# Fitting an antibody to a bacterial MIP18 family-like domain

A site made mostly of loops poses a mixed chemical problem. This one, on a bacterial MIP18 family-like domain-containing protein, placed charged side chains and exposed backbone beside aromatic rings, so an antibody Fv had to accommodate polar and greasy groups together. All structures and outcomes here were computed, and experiments might show something different.

Target: MKQFVPLKLDDSENHEKPVQQELPPSDAPVVDRIIANIKTVYDPEIPVDIFSLGLIYSVRFYEETKKAEVVMTLTSPGCFAAGMIPGQVEQKVLEVPEVETVHVELTFDPPWDKSMMSEAAKLELGFW

Starting Fv: VH: QVQLQQSGTELKKPGASVKISCKATGYTSTSIVIEWIKQRPGHGLEWIGEILLNTGQANYNENFKGKATFTANTSSNTVYMQLSSLTSEDSAVYYCARKRRFKGLAYWGQGTLVTVSA VL: DIVMTQSQKFMSTSVGDRVSVTCKASQNVDDFLAWYQEKPGQSPKTLIYSASYRRSGVPDRFTGSASGTDFTLTITNVQSEDLAEYFCQQDYEYPFTFGGGTKLEIK

A model of the two together, with the target as the first chain:
């Protein structure tokens, strides 16, 4: 069994719990608020948010149409995230008041790899 | 220590169904993915599918859709596989195994022998 | 479906030898490849995950390697307790297929 026990030790659920990082102010750029909402989405198999996993390739907001576009990937095509995460991202992006519509594109080009994770995520998952 | 305990040997007639249990112990929290594997003598291993214990969501090998159905009881950390309309081709040892993302099938149950005979 | 081919179904060797069990994927599986050992009368155990990472407690005489879609489990200094069947499995794309297995006999 491999446990992820970072130096902030008694925090194994902490990535979800102590991440009480407040949302950006309401006057922050729309894209920044979209990204903050996306960071609240967690992979169903991996206890790390999907942004820290490196699953988000781009986020765009079009002021003219009030449309958000998110391009994302998954750790592999065969995972539970494939059926769950795109819809969760869509819901979280729609929570930003300025966003009227959202399109989430799932791509495997380029394919994801472990180097795309944040350093904190690599540490938590035991990939050095 | 993580352990997967499966229900015991089953002897069934063709046309019957069977429900095999797999209880996970030694887990404290987090999502638990349980995979089911079929092993017939001389036929190697076949992936039947997997279930996410927390939500009951499942992914099935197309070859086992209609044959296998997974369910979960989160309060007891137990998953079940039901095999329907049994034939002699369903005679096998069935394993449950806990998948760890990036780390394969980290823990295996002891196996459940199902024998289908007239 | 991704076909995992273990071309040798049987291998025979002697204590102290070096053997290589091979597994070929029909398409890219990245490093989403595991090796399992099934000893007679026992359920399978994980030896290698992510193509080359040895699971804790597995002797260092077991190594996994990859070149494109060709995967190899190498056992050096073979011991009598290595009598087993060895399976590869990809978990890159559904369904998560296994190789046909390689039975290793120790003389």
């Amino acid at each position: 069994m491999k446990q992820f026990v970072p130096l902030k030790l008694d925090d194994s659920e902490n990535h979800e719990k102590p991440v009480q990082q407040e949302l950006p102010p309401s006057d922050a750029p729309v894209v920044d608020r979209i990204i903050a909402n996306i960071k609240t989405v967690y992979d169903p198999e991996i206890p790390v948010d999907i942004f820290s996993l490196g699953l988000i390739y781009s986020v765009r907001f079009y002021e003219e149409t009030k449309k958000a576009e998110v391009v994302m990937t998954l750790t592999s095509p065969g995972c539970f995230a494939a059926g769950m995460i795109p819809g969760q991202v869509e819901q979280k992006v729609l929570e930003v008041p300025e966003v009227e519509t959202v399109h989430v594109e799932l791509t495997f080009d380029p394919p994801w790899d472990k180097s795309m994770m944040s350093e904190a995520a690599k540490l938590e998952l035991g990939f050095w | 220590q993580v352990q997967l305990q499966q229900s015991g040997t089953e002897l069934k007639k063709p046309g019957a169904s069977v429900k095999i249990s797999c209880k996970a112990t030694g887990y404290t929290s987090t999502s638990i993915v349980i995979e089911w594997i079929k092993q017939r003598p001389g036929h190697g291993l076949e992936w039947i599918g997997e279930i996410l214990l927390n939500t009951g969501q499942a992914n099935y090998n197309e070859n086992f859709k209609g044959k296998a159905t997974f369910t979960a009881n989160t309060s007891s950390n137990t998953v079940y596989m039901q095999l329907s309309s049994l034939t002699s081709e369903d005679s096998a040892v069935y394993y449950c195994a806990r998948k760890r993302r990036f780390k394969g099938l980290a823990y295996w149950g002891q196996g459940t022998l199902v024998t289908v005979s007239a | 479906d991704i076909v995992m081919t273990q071309s040798q179904k049987f291998m025979s060797t002697s204590v102290g030898d070096r053997v290589s069990v091979t597994c070929k994927a029909s398409q890219n599986v990245d490093d989403f490849l595991a090796w399992y050992q099934e000893k007679p009368g026992q359920s399978p155990k994980t030896l290698i995950y992510s193509a080359s990472y040895r699971r804790s407690g597995v002797p260092d005489r077991f190594t996994g390697s990859a070149s494109g879609t060709d995967f190899t489990l190498t056992i050096t200094n073979v011991q009598s307790e290595d009598l087993a069947e060895y399976f590869c499995q990809q978990d890159y794309e559904y369904p998560f297929t296994f190789g046909g297995g390689t039975k290793l006999e120790i003389k």

Numbering runs sequentially along each chain, and antibody residues are marked VH or VL. Each trial was compared with the template, the best design up to that point.

## Trial 1: VH S31T/R101K

VH Ser31 hydrogen-bonded to the backbone of target Pro44. VH Arg101, in CDR-H3, lay against target Glu45 and Ile46 and hydrogen-bonded to Thr75 and Ser76. The model suggested that S31T/R101K enhanced recognition, and the pair entered the template.

VH Thr31 touched target Glu45, while VH Lys101 kept the Thr75 bond and formed salt bridges with Asp43 and Glu45. Lysine's compact charged tip may have suited this acidic patch better, though neither substitution was tested alone.

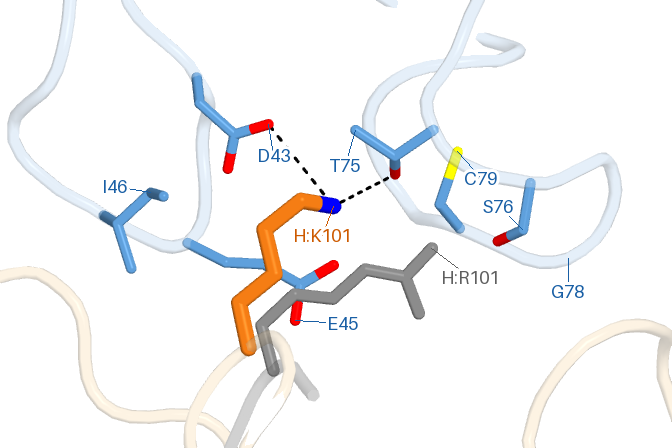
VH R101K near target Asp43, Glu45 and Thr75, with the old side chain gray, the new one orange and target residues blue. Only one of the repeated predictions is pictured each time, with dashes for its possible hydrogen bonds; some don't hold up in repeat predictions, and the text doesn't count them.

## Trial 2: VH L52S with VL S50F

VH Leu52 rested on target Phe80, and VL Ser50 hydrogen-bonded to target Lys114. In the prediction, the pair seemed binding-neutral, so the template stood.

VH Ser52 still reached Phe80, and VL Phe50 lay against Lys114 and Phe127, but VH Lys101 lost its bridge to Glu45. Gains and losses may have cancelled.

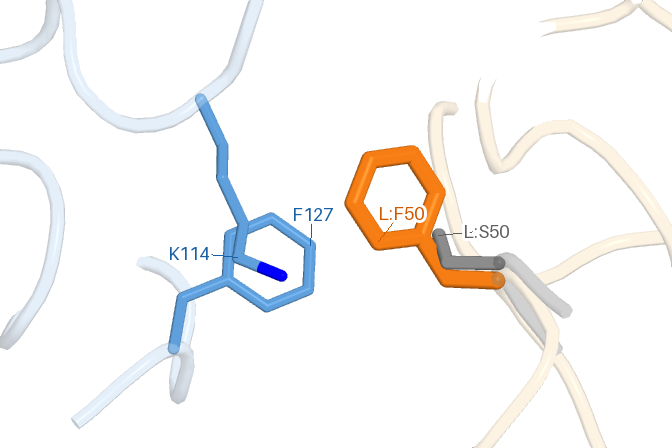
VL S50F beside target Lys114 and Phe127.

## Trial 3: VH V33I/K99R

VH Val33 contacted target Glu45 and Phe80, while VH Lys99 only grazed Glu45. The computed outcome was a less stable complex, and both substitutions were dropped.

VH Ile33 kept valine's partners and VH Arg99 bridged to Glu45. However, VH Lys101 lost Asp43, and VH Glu50 sat close to Glu45, a like charge. The larger side chains perhaps disturbed the charge pairing.

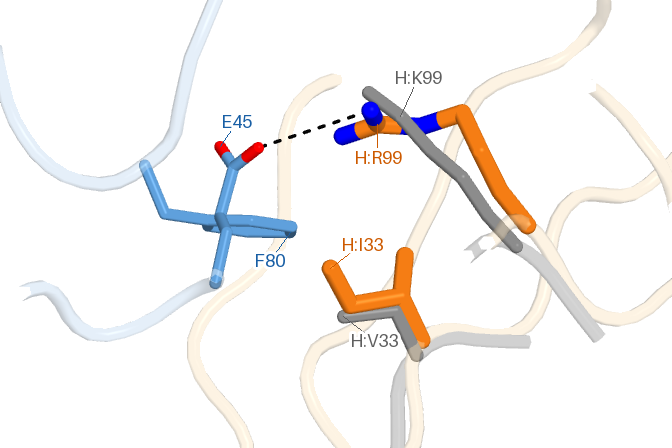
VH V33I/K99R with target Glu45 and Phe80.

## Trial 4: VH K99R with VL E93Y

VH Lys99 and VL Glu93 only brushed target Glu45 and Gly78, respectively. This pair was predicted to hurt binding and was not kept.

VL Tyr93 covered target Pro77 and Gly78, but the pose shifted and VH Arg99 formed no bridge. VL Ser50 lost its bond to Lys114 and VL Phe96 left Gly78, which may have outweighed the new packing.

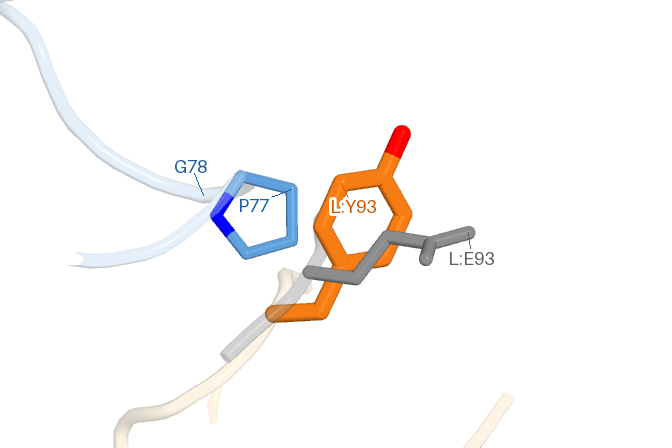
VL E93Y next to target Pro77 and Gly78.

## Trial 5: VH K99R with VL D30R/S50F/E93Y

VH Lys99, VL Asp30 and VL Glu93 had marginal contact with target Glu45, Trp112 and Gly78, respectively, and VL Ser50 bonded to Lys114. Once the substitutions were introduced, the modelled interaction strengthened, and all four joined the template.

VH Arg99 bridged to Glu45. VL Arg30 met Pro111, VL Phe50 covered Lys114 and Phe127, and VL Tyr93 met Pro77. Broader packing probably offset a lost salt bridge between VL Asp31 and Lys114. Adding D30R/S50F had reversed the result of trial 4, showing how much context mattered.

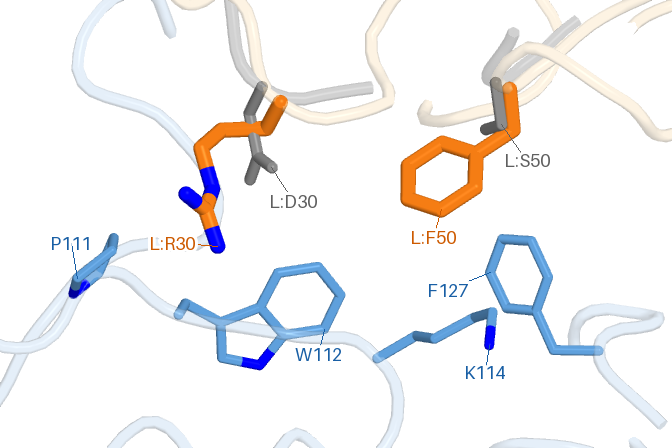
VL D30R/S50F with target Pro111, Trp112, Lys114 and Phe127.

## Trial 6: VL Y53F/Y92P

VL Tyr53 lay against target Lys114 and Phe127. VL Tyr92, in CDR-L3, covered Ser76 and Pro77 and shared a backbone hydrogen bond with Gly78. The pair made for a far worse predicted binder and was discarded.

VL Pro92 kept the backbone bond but lost the packing, VL Phe53 touched only Phe127, and VH Val33 came away from Glu45 and Phe80. The backbone bond apparently could not compensate.

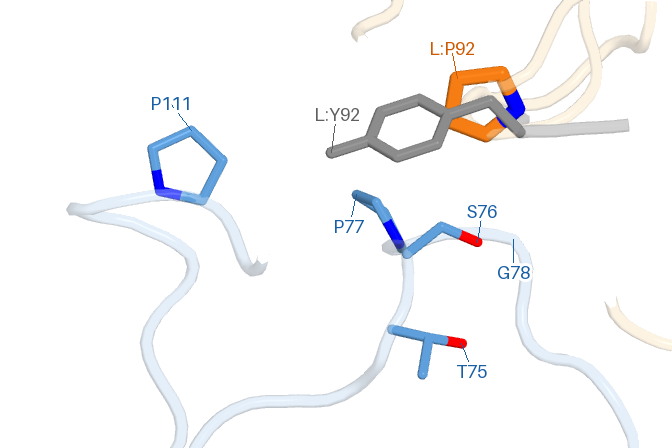
VL Y92P by target Ser76, Pro77 and Gly78.

## Trial 7: VH V33Q/A58P with VL Y92S/Y93L

VH Val33 touched target Glu45 and Phe80, and VH Ala58 skimmed Phe80. VL Tyr92 and Tyr93 both contacted Pro77. The model suggested that this set greatly hindered recognition, so the template stayed.

No reliable pose emerged, leaving no contacts to explain the result. Removing two neighbouring rings was one plausible cause.

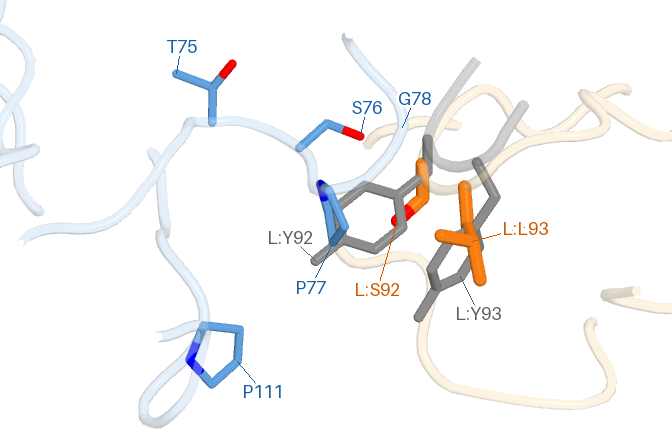
VL Y92S/Y93L with target Ser76, Pro77 and Gly78.

## Trial 8: VH E50N with VL R30T

VH Glu50 leaned on target Phe80, and VL Arg30 on Pro111. Predicted binding seemed about the same, and neither substitution was adopted.

VH Asn50 and VL Thr30 kept those contacts, although VH Arg99 lost its bridge to Glu45. Contact may have mattered more than charge at these two positions.

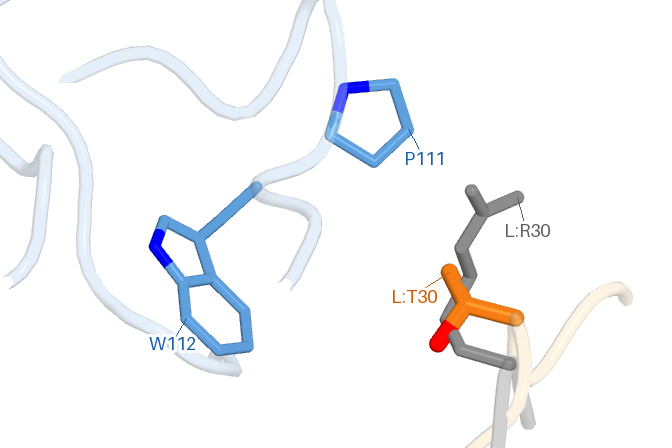
VL R30T near target Pro111 and Trp112.

## Trial 9: VH R99M/F102Y with VL F32L/Y94F

VH Arg99 bridged to target Glu45, and VH Phe102 nestled among Thr75, Trp112, Leu125 and Phe127. VL Phe32 touched Thr75, Ser76 and Trp112, and VL Tyr94 touched Gly78 and Cys79. The computed outcome was a greatly destabilized complex, and the set was dropped.

The model could not place this variant with confidence. A lost charge, a smaller side chain or a hydroxyl in greasy surroundings could each have contributed.

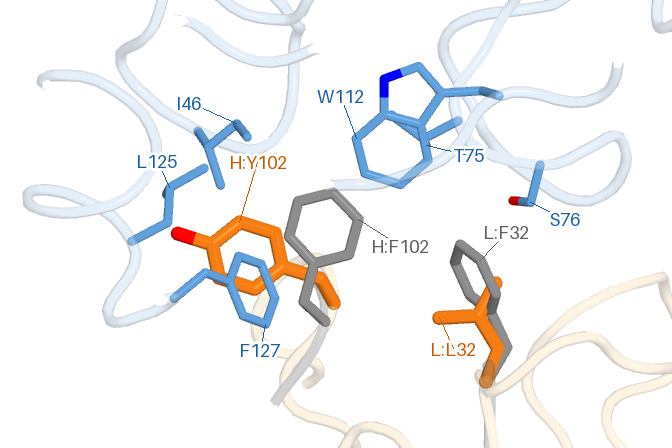
VH F102Y and VL F32L, superimposed on the template's pose, with target Thr75, Trp112, Leu125 and Phe127.

## Trial 10: VH K103W with VL F96T

VH Lys103 hydrogen-bonded to the backbone of target Leu125, and VL Phe96 lay over Gly78. The pair was predicted to hurt binding badly and was not retained.

VH Trp103 reached Leu125 and Phe127, but VL Thr96 made no lasting contact and VH Val33 left Phe80. Glycine exposes flat backbone, which a ring probably covered better than a short threonine could.

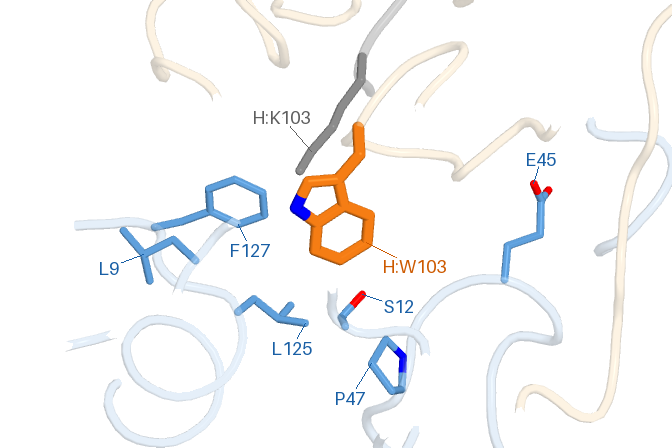
VH K103W beside target Leu125 and Phe127.

## Trial 11: VH K101R/F102H

VH Lys101 paired with target Asp43 and Glu45, while VH Phe102 sat among Thr75, Trp112, Leu125 and Phe127. With both replaced, the modelled interaction weakened, so the template held.

VH Arg101 bridged to Glu45 but missed Asp43, as it had in the starting design. VH His102 gained Ile46 but lost Leu125, and its polar ring was probably less suited to these hydrophobic neighbours.

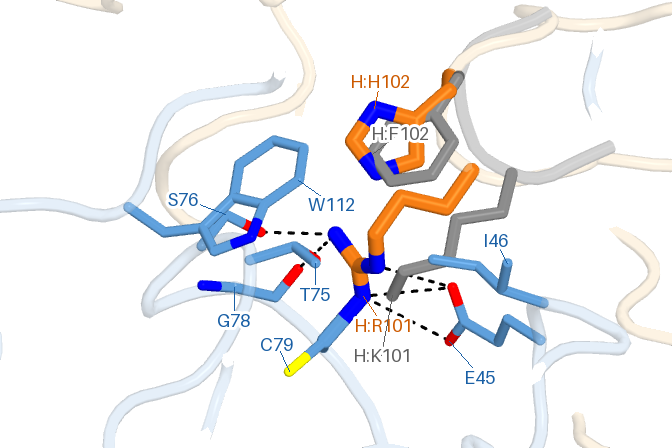
VH K101R/F102H among target Glu45, Ile46, Thr75 and Trp112.

## Trial 12: VH N59I with VL R30S

VH Asn59 hardly reached target Phe80, and VL Arg30 rested on Pro111. The substitutions made for a worse predicted binder and were set aside.

VH Ile59 gained Phe80, but VL Ser30 had no stable contact and VH Lys101 packed less against Asp43. Serine may have been too small to hold Pro111, which threonine had managed.

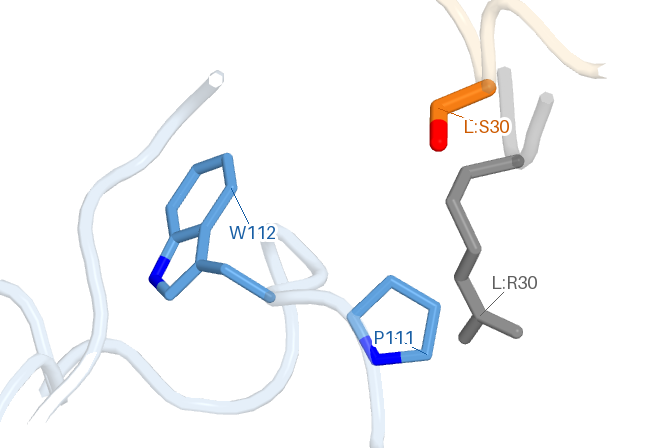
VL R30S near target Pro111 and Trp112.

## Trial 13: VL Y49F/F50T/Y53R/Y92E

VL Tyr49 grazed target Gly126, VL Phe50 and Tyr53 covered Lys114 and Phe127, and VL Tyr92 covered Ser76 and Pro77. The model suggested that these substitutions severely hindered recognition, and none was kept.

The pose moved. VL Phe49 and Thr50 made little or no contact, VL Glu92 kept Pro77 but lost Ser76, and VH Lys101 lost both salt bridges. VL Arg53 sat near Lys114, so repulsion probably compounded the loss of aromatic packing.

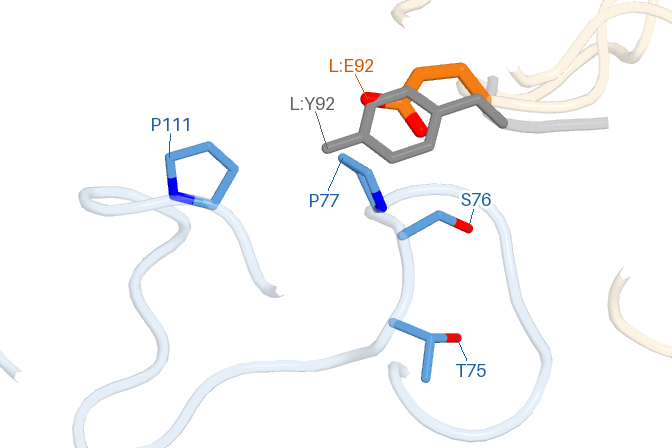
VL Y92E beside target Ser76 and Pro77.

## Trial 14: VL Y49W/D91H

VL Tyr49, a framework residue, just reached target Gly126, and VL Asp91 skirted Ser76 and Gly78. In the prediction, the pair seemed to help binding, and it became part of the template.

VL Trp49 spread over Gly126 and Phe127, while VL His91 remained peripheral and VH Lys101 gave up its Glu45 bridge. The larger ring was a likely contributor, although removing the charge at VL 91 might also have mattered.

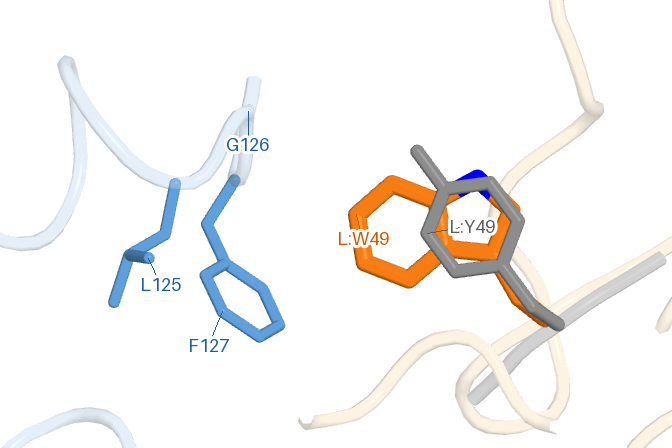
VL Y49W with target Leu125, Gly126 and Phe127.

## What the target wants from a binder

The best design came from trial 14, with a confidently modelled interface and far better predicted binding than the start. It carried VH S31T/K99R/R101K and VL D30R/Y49W/S50F/D91H/E93Y.

Final Fv: VH: QVQLQQSGTELKKPGASVKISCKATGYTSTTIVIEWIKQRPGHGLEWIGEILLNTGQANYNENFKGKATFTANTSSNTVYMQLSSLTSEDSAVYYCARRRKFKGLAYWGQGTLVTVSA VL: DIVMTQSQKFMSTSVGDRVSVTCKASQNVRDFLAWYQEKPGQSPKTLIWFASYRRSGVPDRFTGSASGTDFTLTITNVQSEDLAEYFCQQHYYYPFTFGGGTKLEIK

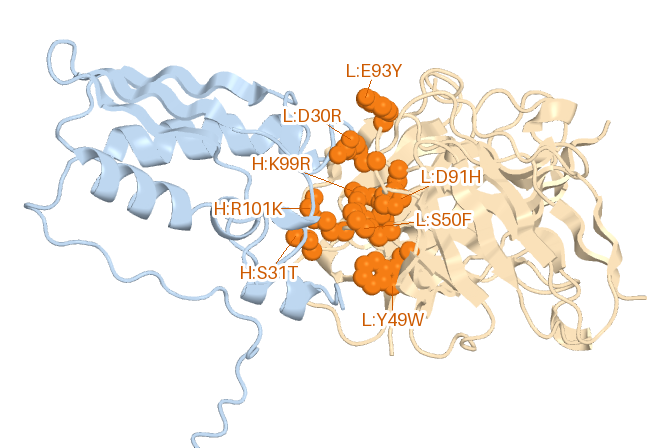
The final complex, with the target pale blue, the binder pale orange and side chains that differ from the start as orange spheres.

The predictions favored positive charge facing the target's acidic loop, with VH Lys101 at Asp43 and VH Arg99 at Glu45. Elsewhere they mostly favored rings: VH Phe102 and VL Phe32 against Trp112, VL Trp49, Phe50 and Tyr53 around Phe127, and VL Tyr92, Tyr93, Tyr94 and Phe96 along the stretch from Ser76 to Cys79. VH Val33 supplied compact packing on Glu45 and Phe80, and VL 30 seemed to need enough bulk to reach Pro111.

The predictions disfavored designs that replaced the rings at VL 92 or 96, made VH 102 more polar, or put a positive charge beside target Lys114. Because substitutions always came in groups, these preferences remained inferences about individual positions.